# Fitting a minibinder to a RelE/ParE family toxin

The starting design is a 63-residue helical minibinder. Its second and third helices, and the loop between them, lie against a mostly helical face of the target, a type II toxin-antitoxin system RelE/ParE family toxin from Gammaproteobacteria. All structures and changes in binding here are predictions, not measurements.

Target: MASYELKWKPSASRELRHLPPPVIASLTTLIEGLKDNPHPSGAKKMTGMQDIWRVREGDYRVVYRISGTILTVEIIRVGHRREIYR

Starting design: MSEAERLAEKYKSPEEVIREIFEIMDKHNIDDTALMIKAVKAYKRGDLEEAREVLKELLEEIQ

Co-folded model of the target and the binder:
């Protein structure tokens, strides 16, 4: 069973670092799990966007892209749901 | 003791250390995701010495 490679947009990395540390820890656990399962329970594909998904942890969301061809998950956005727009 | 070692020992909890790591990364425009993840893992473990080691690594790289 293949594992996905994680990549991060620099802006997403910066977004994560600006959250409260307990939230950072929780979201990092969620994000690391995407390497083994990029479709966790509650993940939703974003309408009208090819291969872009979102998953939530409390009031926070992670937006990511999945490429099955190169087995890569790219973290695009991380933040509070009020600060992340479709 | 190096300057990095002295500075890293200044901080007394994993939370203090991770905040300093991230503040330095922001100030110096550092996008090293591997370093960020190391810091988060040390914080999650509550491992002050592991967190200090990450801070020392960062401080040595920006000298």
């Amino acid at each position: 069973m293949a594992s996905y490679e994680l990549k991060w947009k620099p802006s997403a990395s910066r977004e994560l670092r600006h959250l409260p540390p307990p939230v950072i820890a929780s979201l990092t656990t969620l994000i690391e799990g995407l390497k083994d399962n990029p479709h966790p329970s509650g993940a939703k594909k974003m309408t009208g966007m090819q291969d872009i998904w979102r998953v939530r942890e409390g009031d926070y969301r992670v937006v990511y892209r999945i490429s099955g061809t190169i087995l890569t998950v790219e973290i695009i956005r991380v933040g509070h749901r009020r600060e992340i727009y479709r | 003791m190096s300057e990095a070692e002295r500075l890293a020992e200044k901080y007394k909890s994993p939370e203090e250390v991770i905040r300093e790591i991230f503040e330095i990364m922001d100030k110096h425009n550092i996008d090293d995701t591997a370093l960020m993840i190391k810091a988060v893992k040390a914080y999650k473990r509550g491992d002050l010495e592991e967190a200090r080691e990450v801070l020392k690594e960062l401080l040595e790289e920006i000298q």

Each trial alters the template, the best design so far. Substituted residues always belong to the binder, and the partners they touch to the target.

## Helices 2 and 3

Problem 1. Phe22 touches Arg17 and Ile24, Met25 touches Arg17, Thr33 meets Trp8, and Lys44 meets Ala25 and Thr29. What do Phe22→Tyr, Met25→Gly, Thr33→Asn and Lys44→Arg do?

Solution. Predicted binding is greatly reduced, with no reliable placement of the binder. Glycine may weaken helix 2, but the four effects cannot be separated.

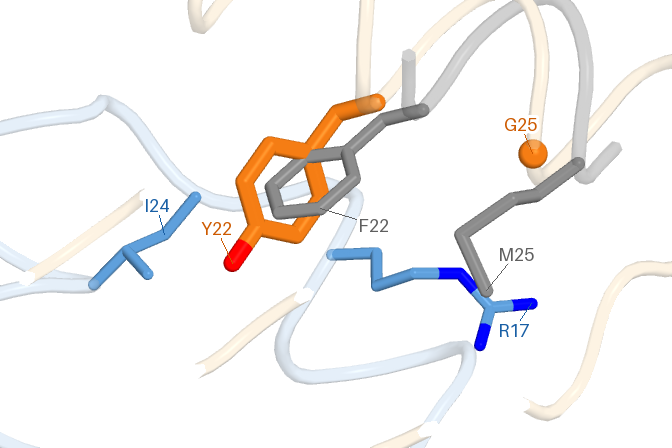
Phe22→Tyr and Met25→Gly (old side chains gray, new orange) beside target Arg17 and Ile24 (blue). Only one of the repeated predictions is pictured each time, with dashes for its possible hydrogen bonds; only those that persist from model to model count as bonds in the text.

Problem 2. Ile37 only grazes Trp8, Thr28 and Glu32, and Lys38 has no lasting partner. What follows from Ile37→Met and Lys38→Arg?

Solution. Predicted binding is improved, and this becomes the template. Met37 rests against Thr28 and Glu32, probably through its longer reach, and binder Asp31 gains a salt bridge to Arg17.

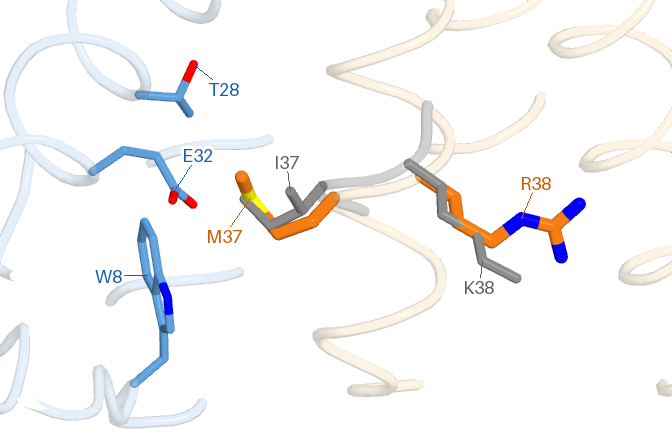
Ile37→Met and Lys38→Arg with target Trp8, Thr28 and Glu32.

Problem 3. Met37→Ile and Arg38→Lys undo that pair. What happens when they accompany Lys44→Gln, at Ala25 and Thr29, and Arg52→Lys, off the interface?

Solution. The variant is a poorer predicted binder. Gln44 keeps both partners, adding a hydrogen bond to Ala25's backbone, and binder Lys41 pairs with Glu32. These gains may not offset the packing lost at 37.

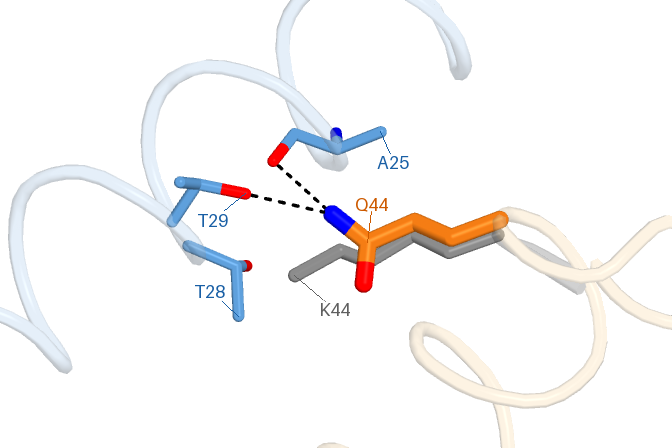
Lys44→Gln beside target Ala25, Thr28 and Thr29.

Problem 4. Phe22 lies against Arg17 and Ile24, while loop residue Ile30 brushes Arg17. How do Phe22→Arg and Ile30→Asp fare?

Solution. Predicted binding is much weaker. Asp30's backbone hydrogen-bonds to Arg17, but Arg22 trades Ile24 for His18, and binder Met36 loses Trp8, Ser13 and Leu16. A positive charge beside target Arg17 is plausibly unfavorable.

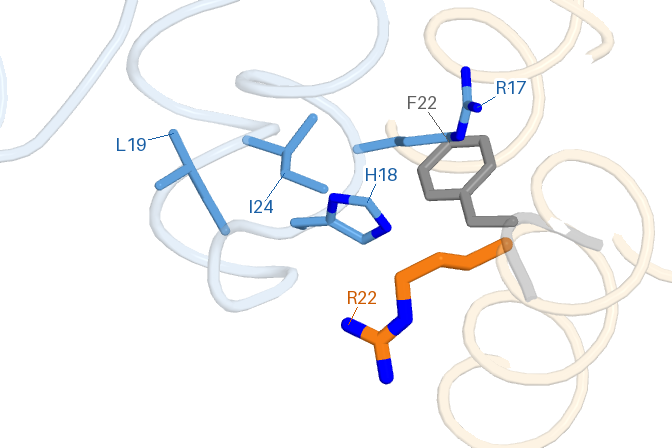
Phe22→Arg near target Arg17, His18 and Ile24.

Problem 5. On helix 3, Thr33 meets Trp8, and Val40 meets Ile24 and Thr28. What about Thr33→Val and Val40→Ile?

Solution. This design is predicted to bind better and becomes the template. The partners stay the same, so the more hydrophobic side chains probably fit them more snugly.

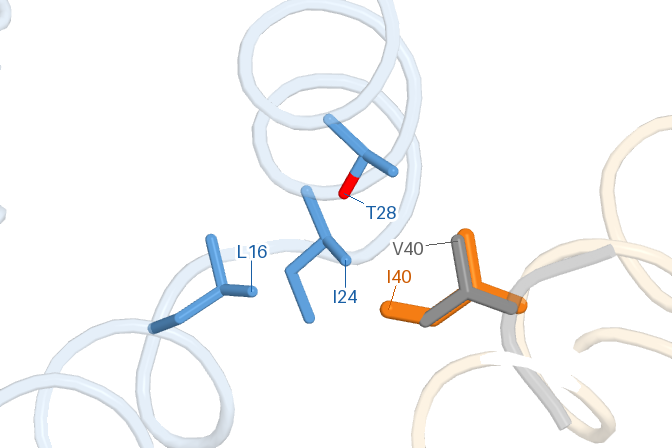
Val40→Ile among target Leu16, Ile24 and Thr28.

Problem 6. Phe22 touches Arg17 and Ile24, Asp26 hydrogen-bonds to His18, and Met37 and Ile40 share Thr28. What comes of Phe22→Met, Asp26→Asn, Met37→Gln and Ile40→Leu?

Solution. By the model, binding is far less likely, and no dependable arrangement emerges. Polar Gln37 and differently branched Leu40 may spoil helix 3's fit, though neither is tested alone.

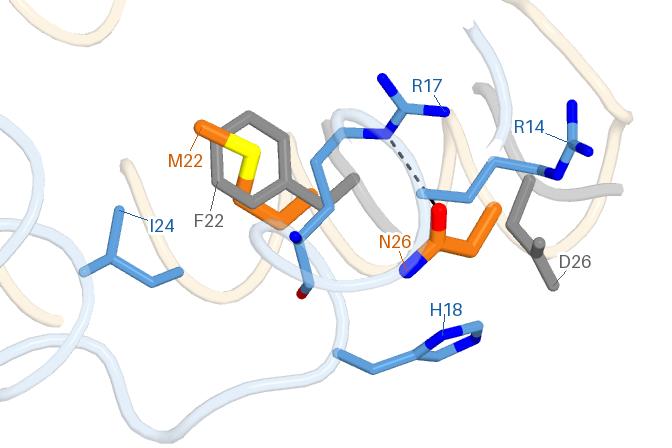
Asp26→Asn and Phe22→Met with target Arg17, His18 and Ile24.

## The loop and the patch around target Pro21

Problem 7. Asp31 rests on Pro10, and Lys44 contacts Ala25 and Thr29. What do Asp31→Tyr and Lys44→Gln do?

Solution. Predicted binding is sharply reduced. Tyr31 still touches Pro10 and Gln44 again bonds to Ala25's backbone, but binder Glu15 loses Pro21. The contacts explain little, though removing a negative charge near the target's arginines may be costly.

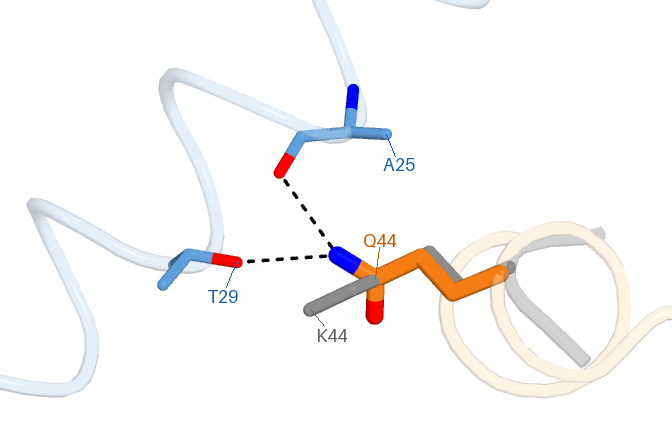
Lys44→Gln beside target Ala25 and Thr29.

Problem 8. Arg19 touches Pro21, and Ile30's backbone hydrogen-bonds to Arg17. How do Arg19→Lys and Ile30→Val fare alongside Ala51→Leu and Val54→Ile, off the interface on helix 4?

Solution. Predicted binding is essentially unchanged, and the template stays. Lys19 keeps Pro21, while Val30 only skims Arg17, apparently at little cost.

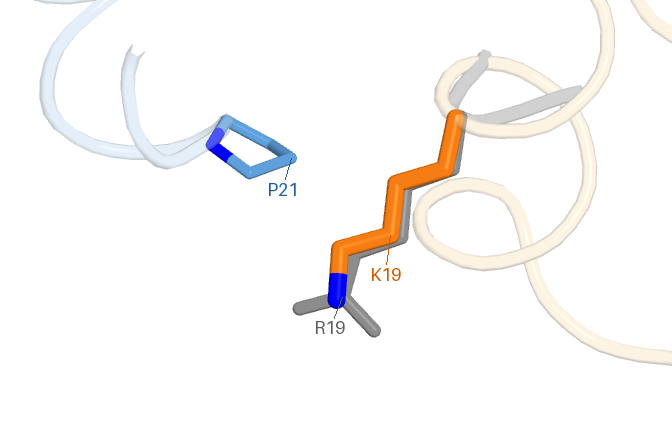
Arg19→Lys beside target Pro21.

Problem 9. Val33 sits on Trp8, and Tyr43 covers Pro21 and Ala25. What follows from Val33→Asp and Tyr43→Ile?

Solution. The result is a far poorer predicted binder. Asp33 keeps Trp8 and hydrogen-bonds to Ser13, but Ile43 holds no partner. Both the lost ring and a charge against tryptophan could contribute.

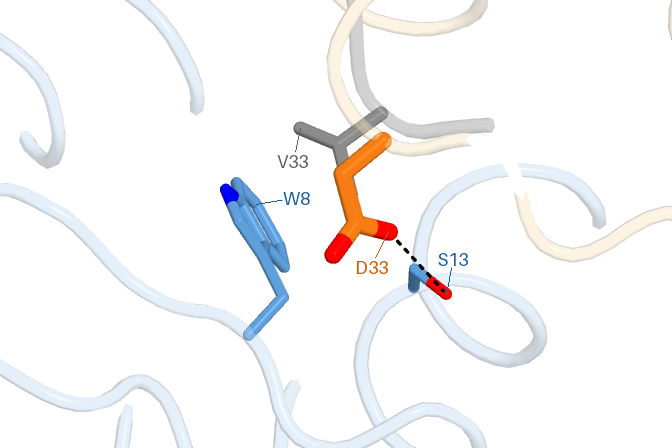
Val33→Asp with target Trp8 and Ser13.

## Around target Arg17, His18 and Ile24

Problem 10. Phe22 contacts Arg17 and Ile24, Asp26 bonds to His18, Val33 meets Trp8, and Glu61 has no partner. What about Phe22→Met, Asp26→Asn, Val33→Ile and Glu61→Met?

Solution. Predicted binding is stronger, and all four enter the template. Met22 keeps only Arg17, Ile33 stays on Trp8, and Asn26 lies against and hydrogen-bonds to both Arg17 and His18. That network, or fuller coverage of the tryptophan, may explain the gain. Met22 and Asn26 also appear in trial 6, pointing to 37 or 40 as the trouble there.

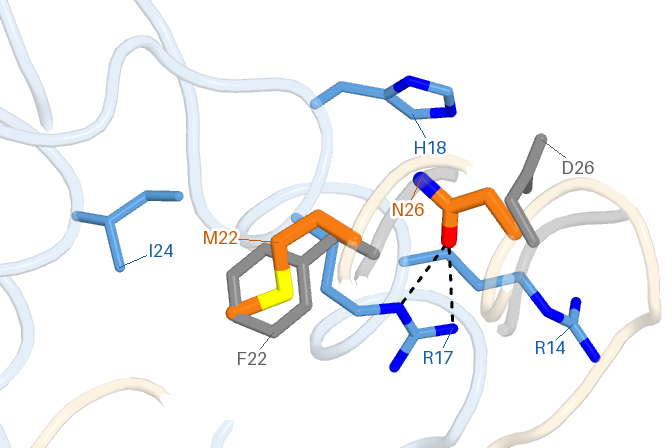
Asp26→Asn and Phe22→Met near target Arg14, Arg17, His18 and Ile24.

Problem 11. Ile18 touches Pro21, and Ile40 nestles against Ile24 and Thr28. What do Ile18→Val and Ile40→Phe do?

Solution. The variant is predicted to bind much worse. Phe40 meets Pro21, Ile24 and Ala25, while binder Glu15, Val18 and Arg19 all lose Pro21. The bulky ring may push helix 2 away.

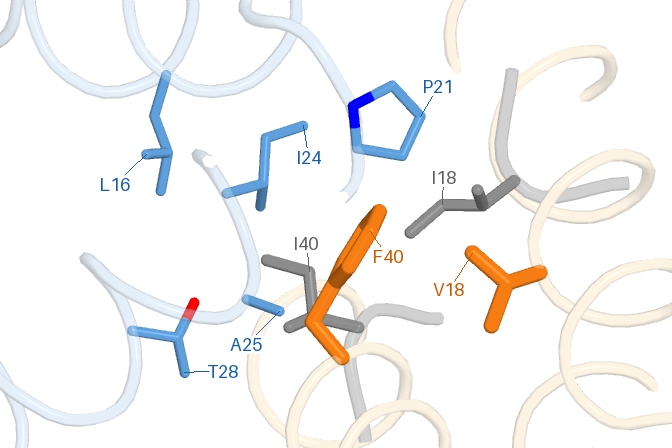
Ile40→Phe and Ile18→Val among target Pro21, Ile24, Ala25 and Thr28.

Problem 12. Met22 leans on Arg17, and Asn26 bonds to Arg17 and His18. How do Met22→Phe and Asn26→Ile fare?

Solution. Predicted binding is weaker. Phe22 regains Ile24, and Ile26 touches both partners but cannot make the hydrogen bonds, which is the likely cost.

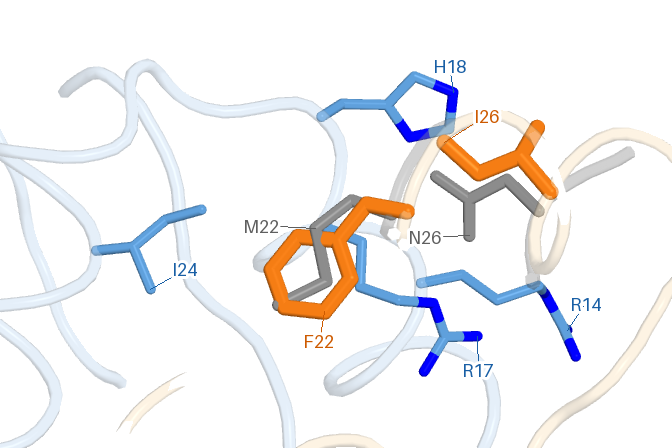
Asn26→Ile and Met22→Phe with target Arg17, His18 and Ile24.

## Along helix 2 and its neighbors

Problem 13. Ile18 meets Pro21, and Ile30's backbone bonds to Arg17. What comes of Ile18→Leu and Ile30→Val?

Solution. Predicted binding holds about level, leaving the template in place. Both contacts survive, suggesting that similar aliphatic side chains serve equally.

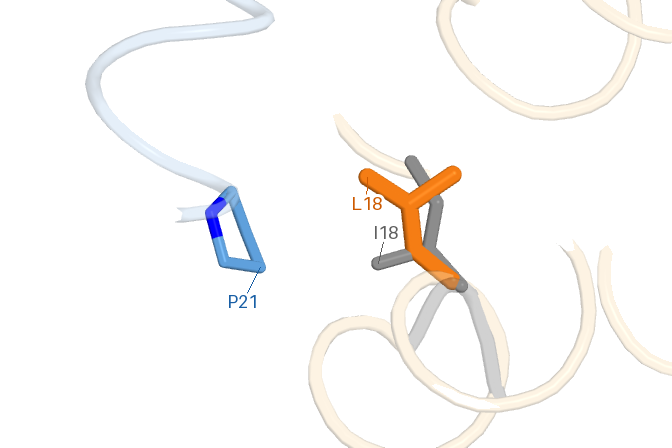
Ile18→Leu beside target Pro21.

Problem 14. Glu15 touches Pro21 and Ile30 bonds to Arg17, while Glu3 and His28 lack partners. What about Glu3→Asn, Glu15→Ala, His28→Tyr and Ile30→Val?

Solution. Predicted binding barely moves, and the template stands. Ala15 and Val30 only graze their partners, while binder Asn26 picks up Arg14. The weakened contacts seem minor.

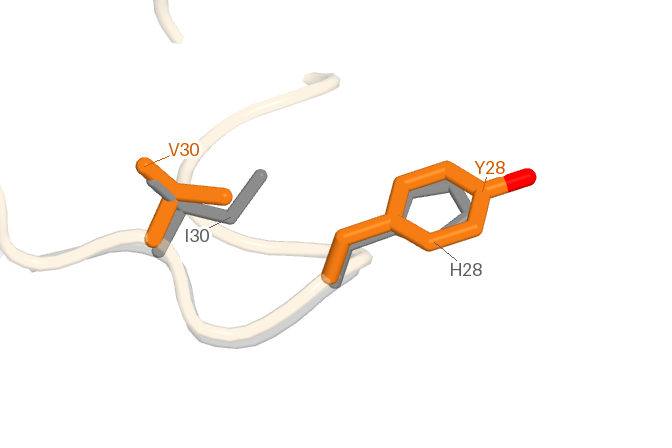
Ile30→Val and His28→Tyr, with no target residue near enough to draw.

Problem 15. Met22, Asn26 and Ile30 all engage Arg17, Asn26 also holds His18, and Ile21 has no partner. What do Ile21→Thr, Met22→Phe, Asn26→Asp and Ile30→Val do?

Solution. Predicted binding is roughly unchanged, so none is adopted. Phe22 adds Ile24, Asp26 keeps only His18, and Val30 skims Arg17. Restoring the original 22 and 26 appears to cost little, hinting that Ile33 matters in trial 10.

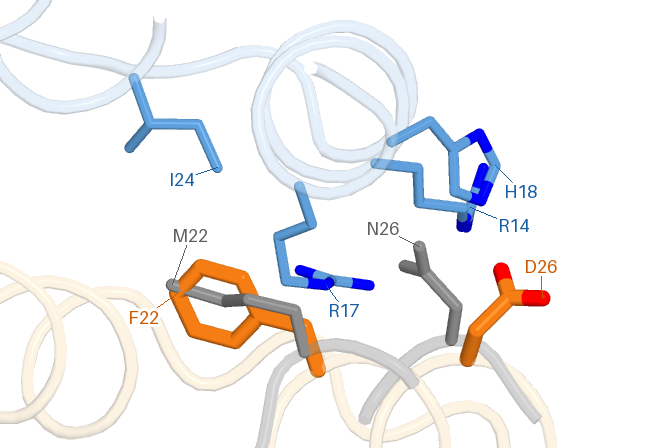
Asn26→Asp and Met22→Phe with target Arg17, His18 and Ile24.

Problem 16. Met22 rests on Arg17, and Tyr43 on Pro21 and Ala25. What follows from Met22→Asp and Tyr43→Met?

Solution. The model finds this design far less likely to bind and cannot place it reliably. As in trials 4 and 9, charge at 22 or loss of the ring at 43 may be responsible.

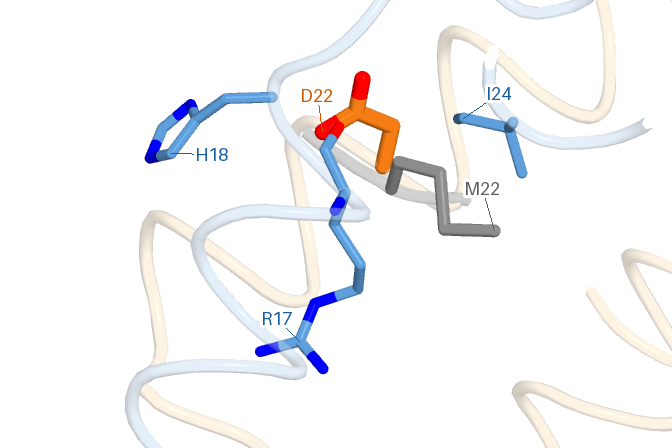
Met22→Asp, overlaid on the template's pose, near target Arg17, His18 and Ile24.

Problem 17. Arg19 touches Pro21, and loop residue Asn29 has no lasting partner. How do Arg19→Lys and Asn29→Gly fare?

Solution. Predicted binding is about the same, and the template is kept. Lys19 still meets Pro21, presumably through a similarly long hydrocarbon stem, and Gly29 stays free.

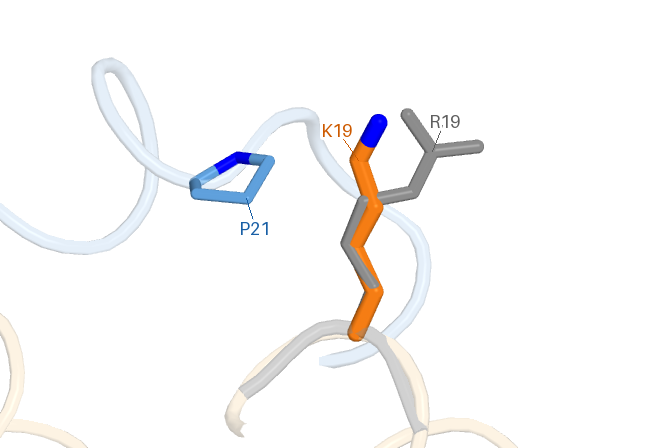
Arg19→Lys next to target Pro21.

Problem 18. Met25, Asn26 and Ile30 surround Arg17, and Ile40 meets Ile24 and Thr28. What about Met25→Leu, Asn26→Pro, Ile30→Leu and Ile40→Phe?

Solution. Predicted binding is greatly reduced, and the binder shifts. Leu25 and Pro26 lose contact, Leu30 only brushes Arg17, and Phe40 again reaches Pro21 as helix 2 leaves it. Proline probably distorts that helix, compounding the crowding.

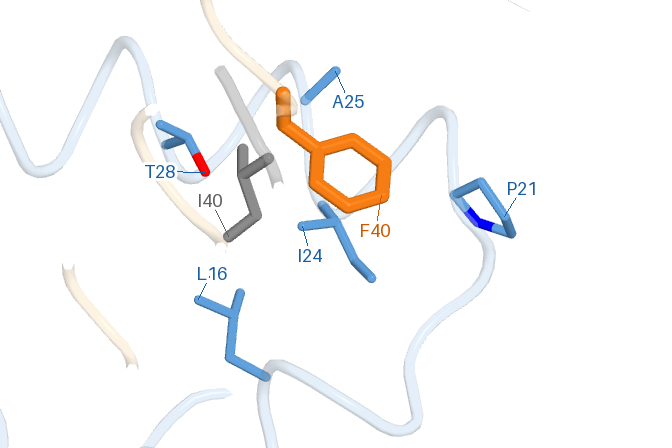
Ile40→Phe among target Pro21, Ile24, Ala25 and Thr28.

Problem 19. Met22 touches Arg17, and Leu58 lies off the interface. What do Met22→Phe and Leu58→Val do?

Solution. There is little change in predicted binding, and the template remains. Phe22 contacts Arg17 and Ile24, so either hydrophobic side chain seems to suit.

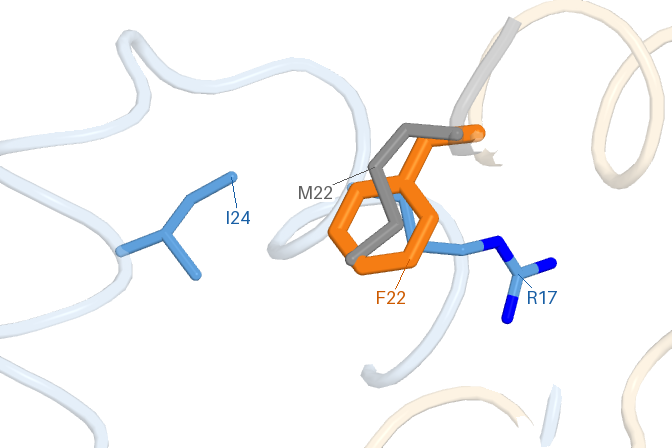
Met22→Phe beside target Arg17 and Ile24.

## The whole interface

The best design comes from trial 10 and is a far better predicted binder than the start, with a confidently modelled interface. It carries Phe22→Met, Asp26→Asn, Thr33→Ile, Ile37→Met, Lys38→Arg, Val40→Ile and Glu61→Met.

Final design: MSEAERLAEKYKSPEEVIREIMEIMNKHNIDDIALMMRAIKAYKRGDLEEAREVLKELLEMIQ

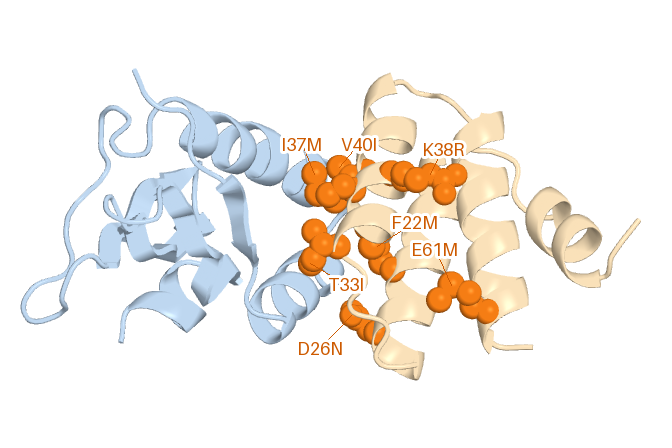
The final complex, target pale blue and binder pale orange, with side chains that differ from the start as orange spheres.

The predictions favor a hydrophobic stripe on binder helix 3: Ile33 on Trp8, Met36 on Ser13, Leu16 and Arg17, Met37 reaching Thr28 and Glu32, Ile40 on Ile24 and Thr28, and aromatic Tyr43 over Pro21 and Ala25. Around target Arg17, they favor Met or Phe at binder position 22, Met at 25, hydrogen-bonding Asn or Asp at 26, and Asp31, which forms salt bridges to Arg14 and Arg17. Binder positions 18, 19 and 30 tolerate conservative substitutions.

Because substitutions come in groups, the cautions are inferences. The predictions disfavor charge at 22 or 33, glycine at 25, isoleucine or proline at 26, a bulky ring at 40, and replacing Asp31, Tyr43 or possibly Lys44.